Engineer: The target is a DUF3572 family protein from Phaeovulum, possibly a single domain of it: MRIGQDTAEDLAASATIWLAGDPEIAGGFLSATGLAPEDLAQVAGDRGFLLAVLDYLLQRDDWVLAFARDQGIDPALPMLARQVLAGRAGMNWT

The starting antibody Fv is: VH: EVQLVESGGGLVQPGGSLRLSCAASGFTISGYSMHWVRQAPGKGLEWVASIFLPWGVKSYADSVKGRFTISADTSKNTAYLQMNSLRAEDTAVYYCARENYGGYRYKYTNRLDYWGQGTLVTVSS VL: DIQMTQSPSSLSASVGDRVTITCRASQSIKNYLAWYQQKPGSAPSLLIYSASTLQSGVPSRFSGSRSGTDFTLTISSLQPEDFATYYCQQSQLFGPFTFGQGTKVEIK

The predicted pose of the binder on its target:
Amino acid sequence: MRIGQDTAEDLAASATIWLAGDPEIAGGFLSATGLAPEDLAQVAGDRGFLLAVLDYLLQRDDWVLAFARDQGIDPALPMLARQVLAGRAGMNWT
Amino acid sequence: EVQLVESGGGLVQPGGSLRLSCAASGFTISGYSMHWVRQAPGKGLEWVASIFLPWGVKSYADSVKGRFTISADTSKNTAYLQMNSLRAEDTAVYYCARENYGGYRYKYTNRLDYWGQGTLVTVSS
Amino acid sequence: DIQMTQSPSSLSASVGDRVTITCRASQSIKNYLAWYQQKPGSAPSLLIYSASTLQSGVPSRFSGSRSGTDFTLTISSLQPEDFATYYCQQSQLFGPFTFGQGTKVEIK
Repeated sequence: MRIGQDTAEDLAASATIWLAGDPEIAGGFLSATGLAPEDLAQVAGDRGFLLAVLDYLLQRDDWVLAFARDQGIDPALPMLARQVLAGRAGMNWT
Repeated sequence: EVQLVESGGGLVQPGGSLRLSCAASGFTISGYSMHWVRQAPGKGLEWVASIFLPWGVKSYADSVKGRFTISADTSKNTAYLQMNSLRAEDTAVYYCARENYGGYRYKYTNRLDYWGQGTLVTVSS
Repeated sequence: DIQMTQSPSSLSASVGDRVTITCRASQSIKNYLAWYQQKPGSAPSLLIYSASTLQSGVPSRFSGSRSGTDFTLTISSLQPEDFATYYCQQSQLFGPFTFGQGTKVEIK
């Protein structure tokens, strides 16, 4: 199963909204990353932020399964998106 | 049914202040982003500000940064726009809108699906 | 900052005509584009989001497409109620957002 860069970013953005919908999960993400709400508008489109979202989601299998169910997607997609954003498919960083 | 009702518009002198309200019904704003979009007479739409309520993330158009503040009171299900240091070019109808971004597979979908009727702000000597 | 260049600024067409409106983004915005309709005296209403997805309740004569940074709204057979101004809007997570300048469609 392969997904492109745009799909991986789209899925990570969707995961951001999903995490934010539960105050406990959202608080844990902000605590783990050290981000304050005022920082988020500046970084939310960055690959690093989107990667951090997917890494956080992937820490819990029950979260991955719940996210996949809520989005109607294959539970394997979050890990594939994470791999694409991490640059394993030959991305050039500048 | 989803409704957004803006209020607080009126006539104000340059340099003055005004606070707009957007009262929501038919849904709870706490899970959404709320937006202000303005339209000067005879002109097009201009996005002004948004707040992502789950995390309190605020964003502003460059034209209003430092002068306008978006906020919300979830206990009143209401979003606000505090407008300070008003200028003639701020004259417009101000719309409140809800951002929806769910319900379509793994695609991040971002759209303003419900709009209020607008409230007129006139900045004139 | 992302700029959205919308064309034409206005057009006149007859009922039944195929109408095409375009928006060009100054850089890639993926599929993060919506189209809105605004009738005189009313608030805008959503027609299309994610470049090509019709909002619920929107007639099937409306369609959207993307080619790179060029986006197109098409009305396949113009109806009298389609007299309105149309706006594209780019979006991104947490903003900022940008509207095109609008296209006024007049029914001849």

Where do they meet?

Analyst: On a mostly helical surface. Numbering each chain sequentially, heavy-chain CDR-H2 covers a nonpolar patch around target A20, L30 and L40, beside light-chain CDR-L3. CDR-H3 runs from target D10 and I17 toward the G72–I73 loop, and CDR-L1 faces the acidic E9 and D10. All structures and outcomes here come from prediction, with no binding measured.

Engineer: What does heavy-chain Y108P do?

Analyst: Predicted affinity falls. This CDR-H3 tyrosine rests against target D10, A13 and I17, and its backbone hydrogen-bonds to D10. Proline, short and lacking a backbone NH, loses both I17 and that bond. The starting design remains the current lead.

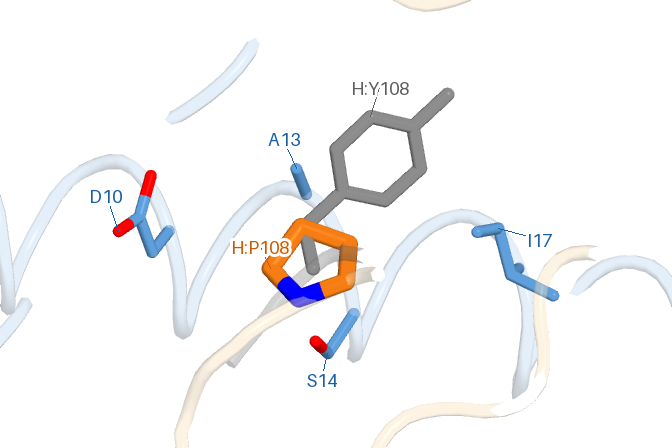
Heavy-chain Y108P beside target D10, A13, S14 and I17, with the old side chain gray, the new one orange and target residues blue. Here and below, any dashes link polar atoms that lie close in one sampled model; only those that persist from model to model count as bonds in the text.

Engineer: And heavy-chain R105N/Y108W?

Analyst: Predicted binding is about unchanged, so neither is kept. N105 trades a hydrogen bond with target G72's backbone for one with Q71's. W108 leaves I17 but hydrogen-bonds to S14 and the D10 backbone, while heavy-chain Y104 gains contact with target Q71 and G72. Gains and losses may cancel.

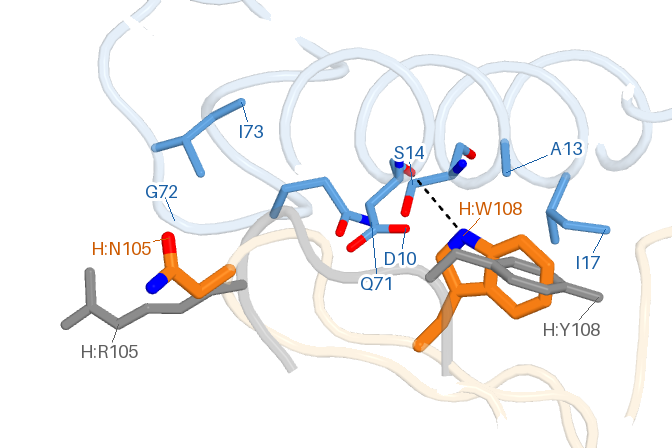
Heavy-chain R105N/Y108W with target D10, A13, S14, I17 and Q71–I73.

Engineer: How about heavy-chain S59N/K107Q?

Analyst: Predicted affinity rises, making this the current lead. In CDR-H2, the longer asparagine settles against target A41, which serine only grazes. In CDR-H3, position 107 merely brushes target D10 as either lysine or glutamine. The closer fit at A41 could explain the gain, but neither replacement is tested alone.

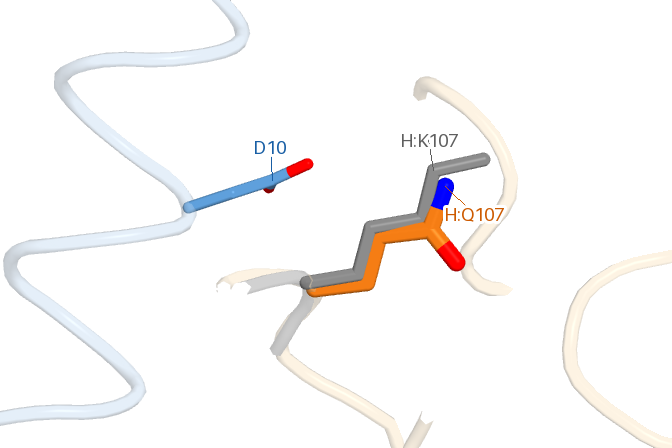
Heavy-chain K107Q near target D10.

Engineer: What happens with heavy-chain P54L?

Analyst: The calculation strongly disfavors it. Leucine touches target A20 just as proline does, while heavy-chain R105, in another loop, loses its hydrogen bond to target G72. The local contacts don't explain so large a drop. Proline's rigidity may help shape CDR-H2.

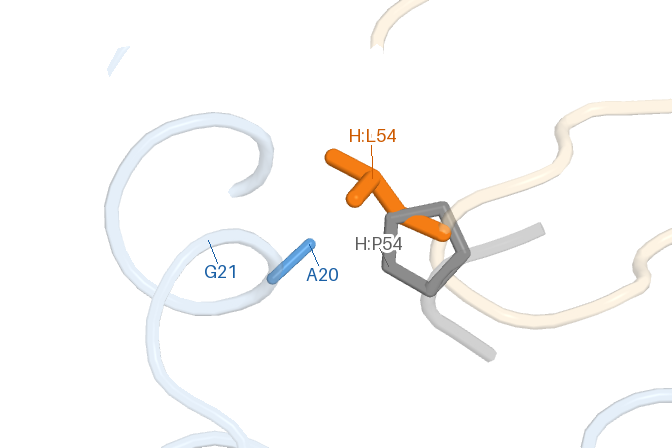
Heavy-chain P54L beside target A20 and G21.

Engineer: What about heavy-chain Y108F?

Analyst: Predicted binding is stronger, and the current lead takes on F108. The ring keeps the same partners, target D10, A13 and I17, and heavy-chain R105 gains a backbone-to-backbone hydrogen bond with target Q71. Dropping the hydroxyl plausibly suits the nonpolar surface of A13 and I17.

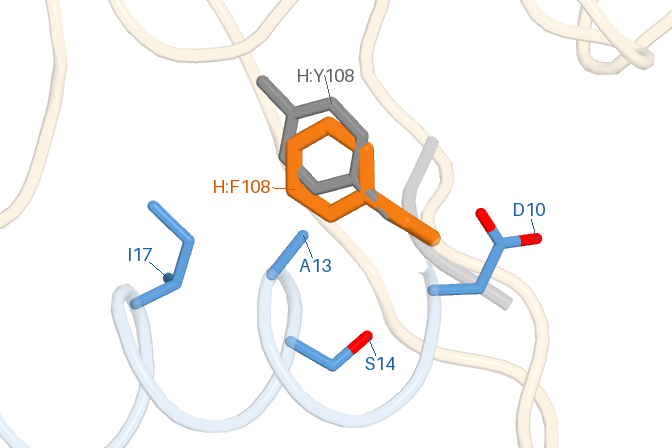
Heavy-chain Y108F against target D10, A13, S14 and I17.

Engineer: How does heavy-chain Y106P fare?

Analyst: It is inferior by the score. In the current lead, this CDR-H3 tyrosine lies against target T7, L11 and I73. Proline retains only I73, and heavy-chain W55 loses touch with target L19. Reduced nonpolar contact or a constrained loop backbone could be responsible.

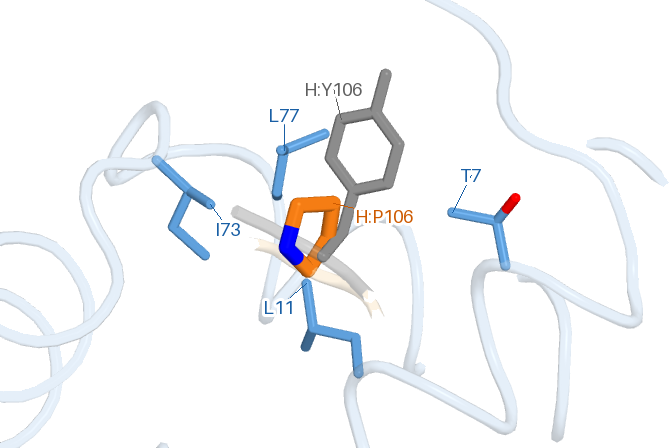
Heavy-chain Y106P with target T7, L11, I73 and L77.

Engineer: And heavy-chain F52K/P54R?

Analyst: Predicted affinity decreases sharply. In the current lead, F52 covers target I17 and A20, and P54 also meets A20. The variant cannot be placed reliably, so its contacts are unknown. Positive charges probably suit this nonpolar patch poorly, though the replacements can't be judged separately.

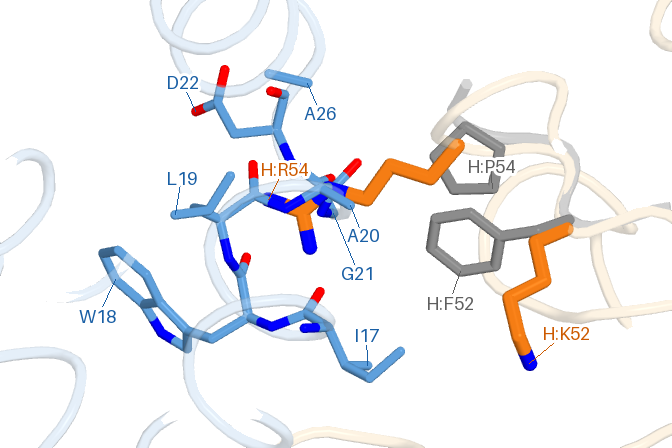
Heavy-chain F52K/P54R laid onto the earlier design's pose, near target I17–D22 and A26.

Engineer: What does light-chain F94Y do?

Analyst: Predicted binding is much weaker. This CDR-L3 phenylalanine sits against target L40 and A44, whereas tyrosine holds only A44. Light-chain L93 also loses target A13 and A44, and heavy-chain N59 loses A41. The hydroxyl seems to fit badly in this hydrophobic spot, unsettling its neighbors.

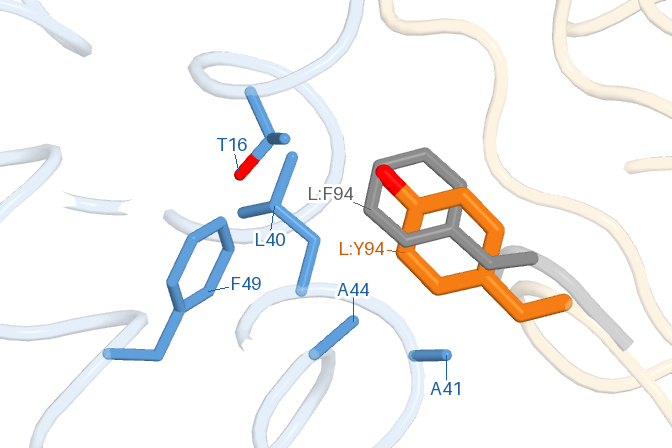
Light-chain F94Y among target T16, L40, A41, A44 and F49.

Engineer: How about heavy-chain G103R?

Analyst: The calculation has no real preference, so glycine stays. From this CDR-H3 position, glycine hardly reaches target Q71. Arginine hydrogen-bonds to it and lies along S14 and I17, but light-chain Y32 loses its packing against target D10. Added contacts need not bring a net gain.

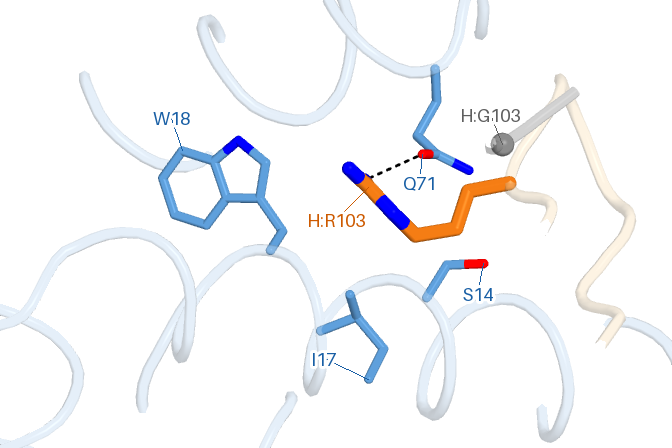
Heavy-chain G103R with target S14, I17, W18 and Q71.

Engineer: What happens with heavy-chain G103H/F108H?

Analyst: Predicted affinity falls steeply. H103 only skims target Q71, as glycine does. The smaller, more polar ring of H108 keeps A13 but gives up D10 and I17. That points toward position 108, although the pairing prevents firm attribution.

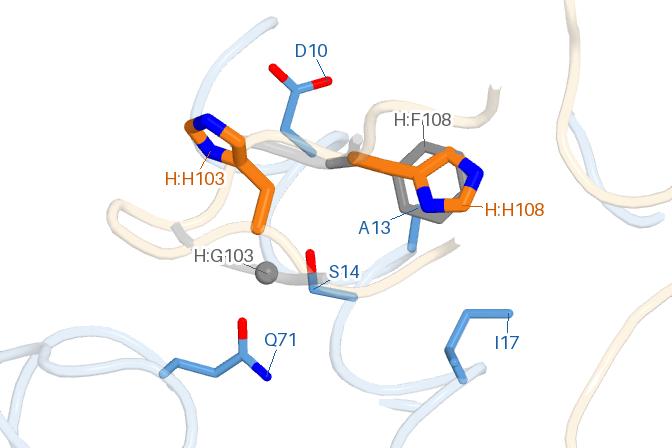
Heavy-chain G103H/F108H near target D10, A13, S14, I17 and Q71.

Engineer: What about heavy-chain F108W?

Analyst: It is disfavored by the calculation. Tryptophan keeps target D10 but shifts toward S14, leaving A13 and I17. The larger ring apparently cannot sit where phenylalanine does. Its earlier neutral result came alongside R105N and was relative to tyrosine.

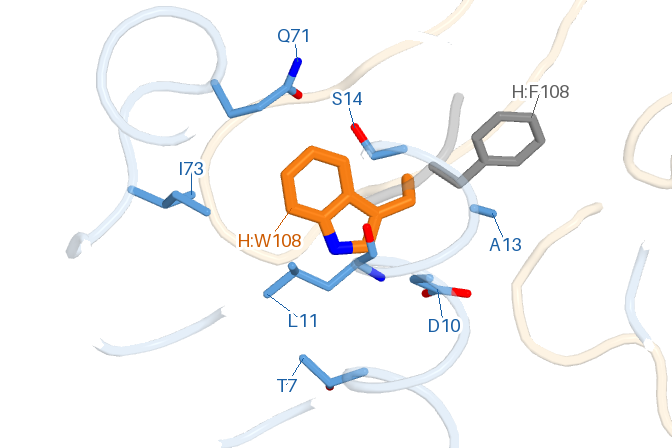
Heavy-chain F108W with target T7, D10, L11, A13, S14, Q71 and I73.

Engineer: How does light-chain Y32R fare?

Analyst: Predicted affinity increases, and R32 joins the current lead. The CDR-L1 tyrosine touches and hydrogen-bonds to target D10, while arginine forms a salt bridge with it, a natural match for this acidic edge. Heavy-chain W55 loses target L19 but gains a hydrogen bond to the A26 backbone. The heavy-chain F108 backbone bonds to D10, and light-chain K30 leans against target E9, so the benefit may be spread around.

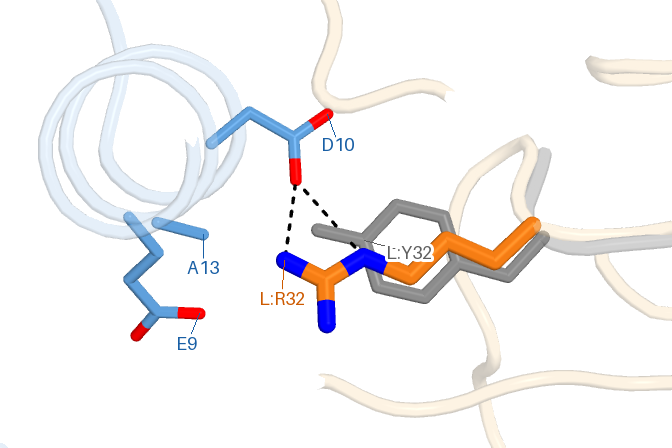
Light-chain Y32R beside target E9, D10 and A13.

Engineer: And light-chain R32L?

Analyst: Predicted affinity holds about level, and arginine is retained. Leucine makes no lasting target contact, and light-chain F94 loses target T16. However, light-chain K30 gives up packing against target E9 and forms a salt bridge with D10, which may compensate. Arginine's own salt bridge therefore looks dispensable.

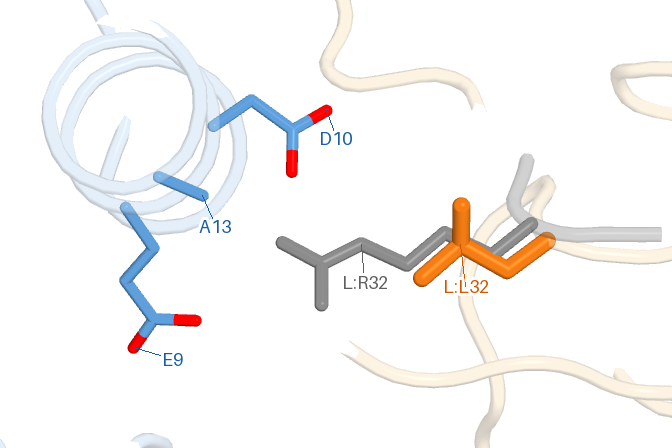
Light-chain R32L near target E9, D10 and A13.

Engineer: What does heavy-chain Y106V do?

Analyst: The two are comparable by the score, so tyrosine stays. In the current lead it now touches target I73 and L77, while valine meets T7 and L11. A smaller nonpolar residue seems acceptable, suggesting that proline's trouble lies in its backbone or its sparser contact.

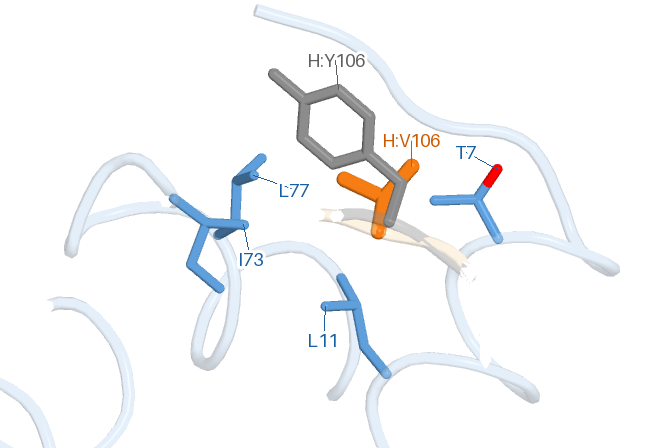
Heavy-chain Y106V among target T7, L11, I73 and L77.

Engineer: How about heavy-chain F52L?

Analyst: Predicted binding is far weaker. Leucine scarcely reaches target I17 and A20, both covered by phenylalanine, and heavy-chain W55 loses its hydrogen bond to target A26. Hydrophobicity alone seems insufficient here, and the ring's reach and flat shape probably matter.

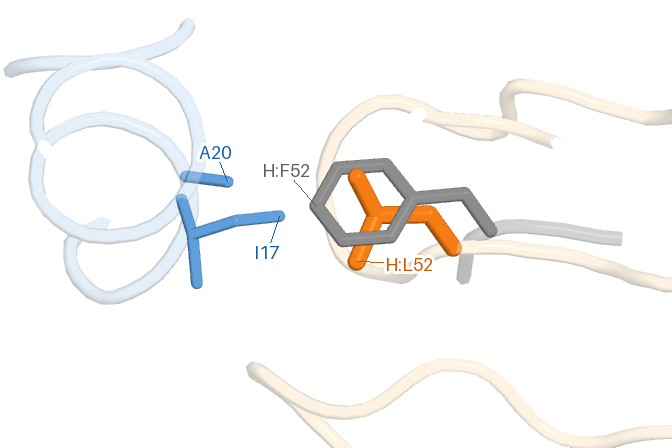
Heavy-chain F52L facing target I17 and A20.

Engineer: What happens with heavy-chain G56A plus light-chain L93A?

Analyst: Predicted affinity decreases greatly. Heavy-chain position 56 loses its faint contact with target P37. Light-chain L93 spans target A13, T16, I17 and A44, whereas alanine just brushes A13. Light-chain F94 also loses L40 and A41, and heavy-chain N59 loses A41, despite a new salt bridge from light-chain K30 to D10. The missing leucine is a likely cause, but G56A may contribute by straining CDR-H2.

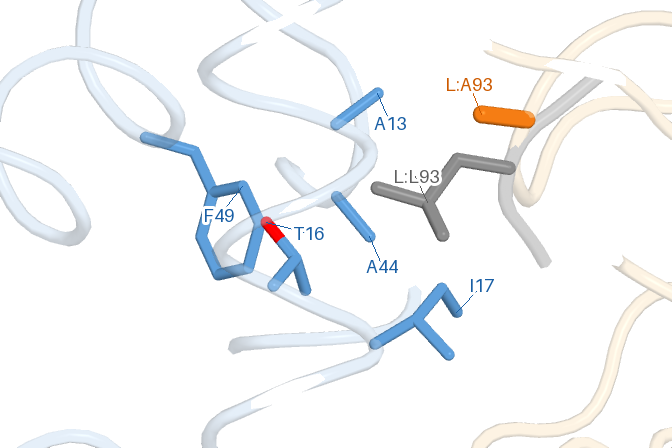
Light-chain L93A with target A13, T16, I17, A44 and F49.

Engineer: What about heavy-chain F108I?

Analyst: Predicted affinity falls. Isoleucine keeps target D10 and A13 and picks up S14, but loses I17 and the backbone hydrogen bond to D10. Like proline, histidine and tryptophan at this position, it misses I17, suggesting that this contact matters.

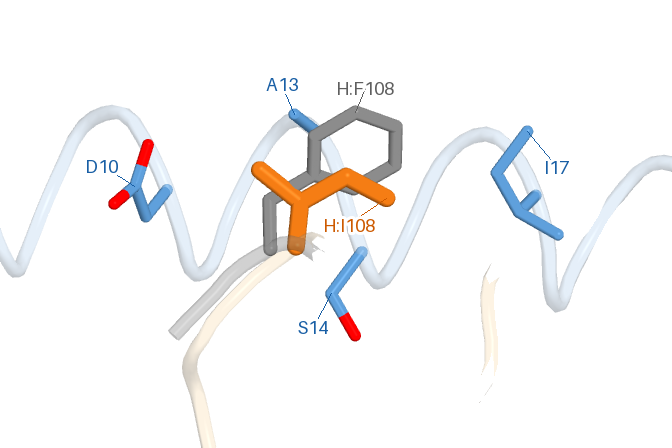
Heavy-chain F108I beside target D10, A13, S14 and I17.

Engineer: Which design is best overall?

Analyst: The one with heavy-chain S59N/K107Q/Y108F and light-chain Y32R. It is far superior to the start by the score, and its interface is predicted with confidence: VH: EVQLVESGGGLVQPGGSLRLSCAASGFTISGYSMHWVRQAPGKGLEWVASIFLPWGVKNYADSVKGRFTISADTSKNTAYLQMNSLRAEDTAVYYCARENYGGYRYQFTNRLDYWGQGTLVTVSS VL: DIQMTQSPSSLSASVGDRVTITCRASQSIKNRLAWYQQKPGSAPSLLIYSASTLQSGVPSRFSGSRSGTDFTLTISSLQPEDFATYYCQQSQLFGPFTFGQGTKVEIK

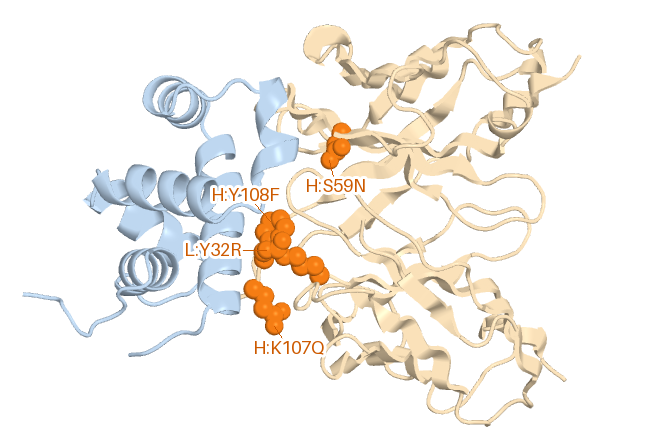
The whole final complex, with the target pale blue, the binder pale orange and side chains that differ from the start as orange spheres.

Engineer: So what does this target want from a binder?

Analyst: The predictions favor closely fitted nonpolar side chains over its helices: phenylalanine at heavy-chain 52 and 108 around target I17, proline at heavy-chain 54 by A20, and phenylalanine at light-chain 94 against L40 and A44. Light-chain L93 probably belongs in that group. Heavy-chain W55 makes broad contact too, though it is never varied.

At the acidic edge, they favor arginine over tyrosine at light-chain 32, with leucine doing about as well when light-chain K30 pairs with target D10. Heavy-chain N59 and Q107 are favored as a pair, while heavy-chain 103 tolerates arginine and 106 tolerates valine.

They disfavor proline at heavy-chain 106 or 108, the paired charges at heavy-chain 52 and 54, a hydroxyl on light-chain F94, and replacements at heavy-chain 52 or 108 that let go of target I17.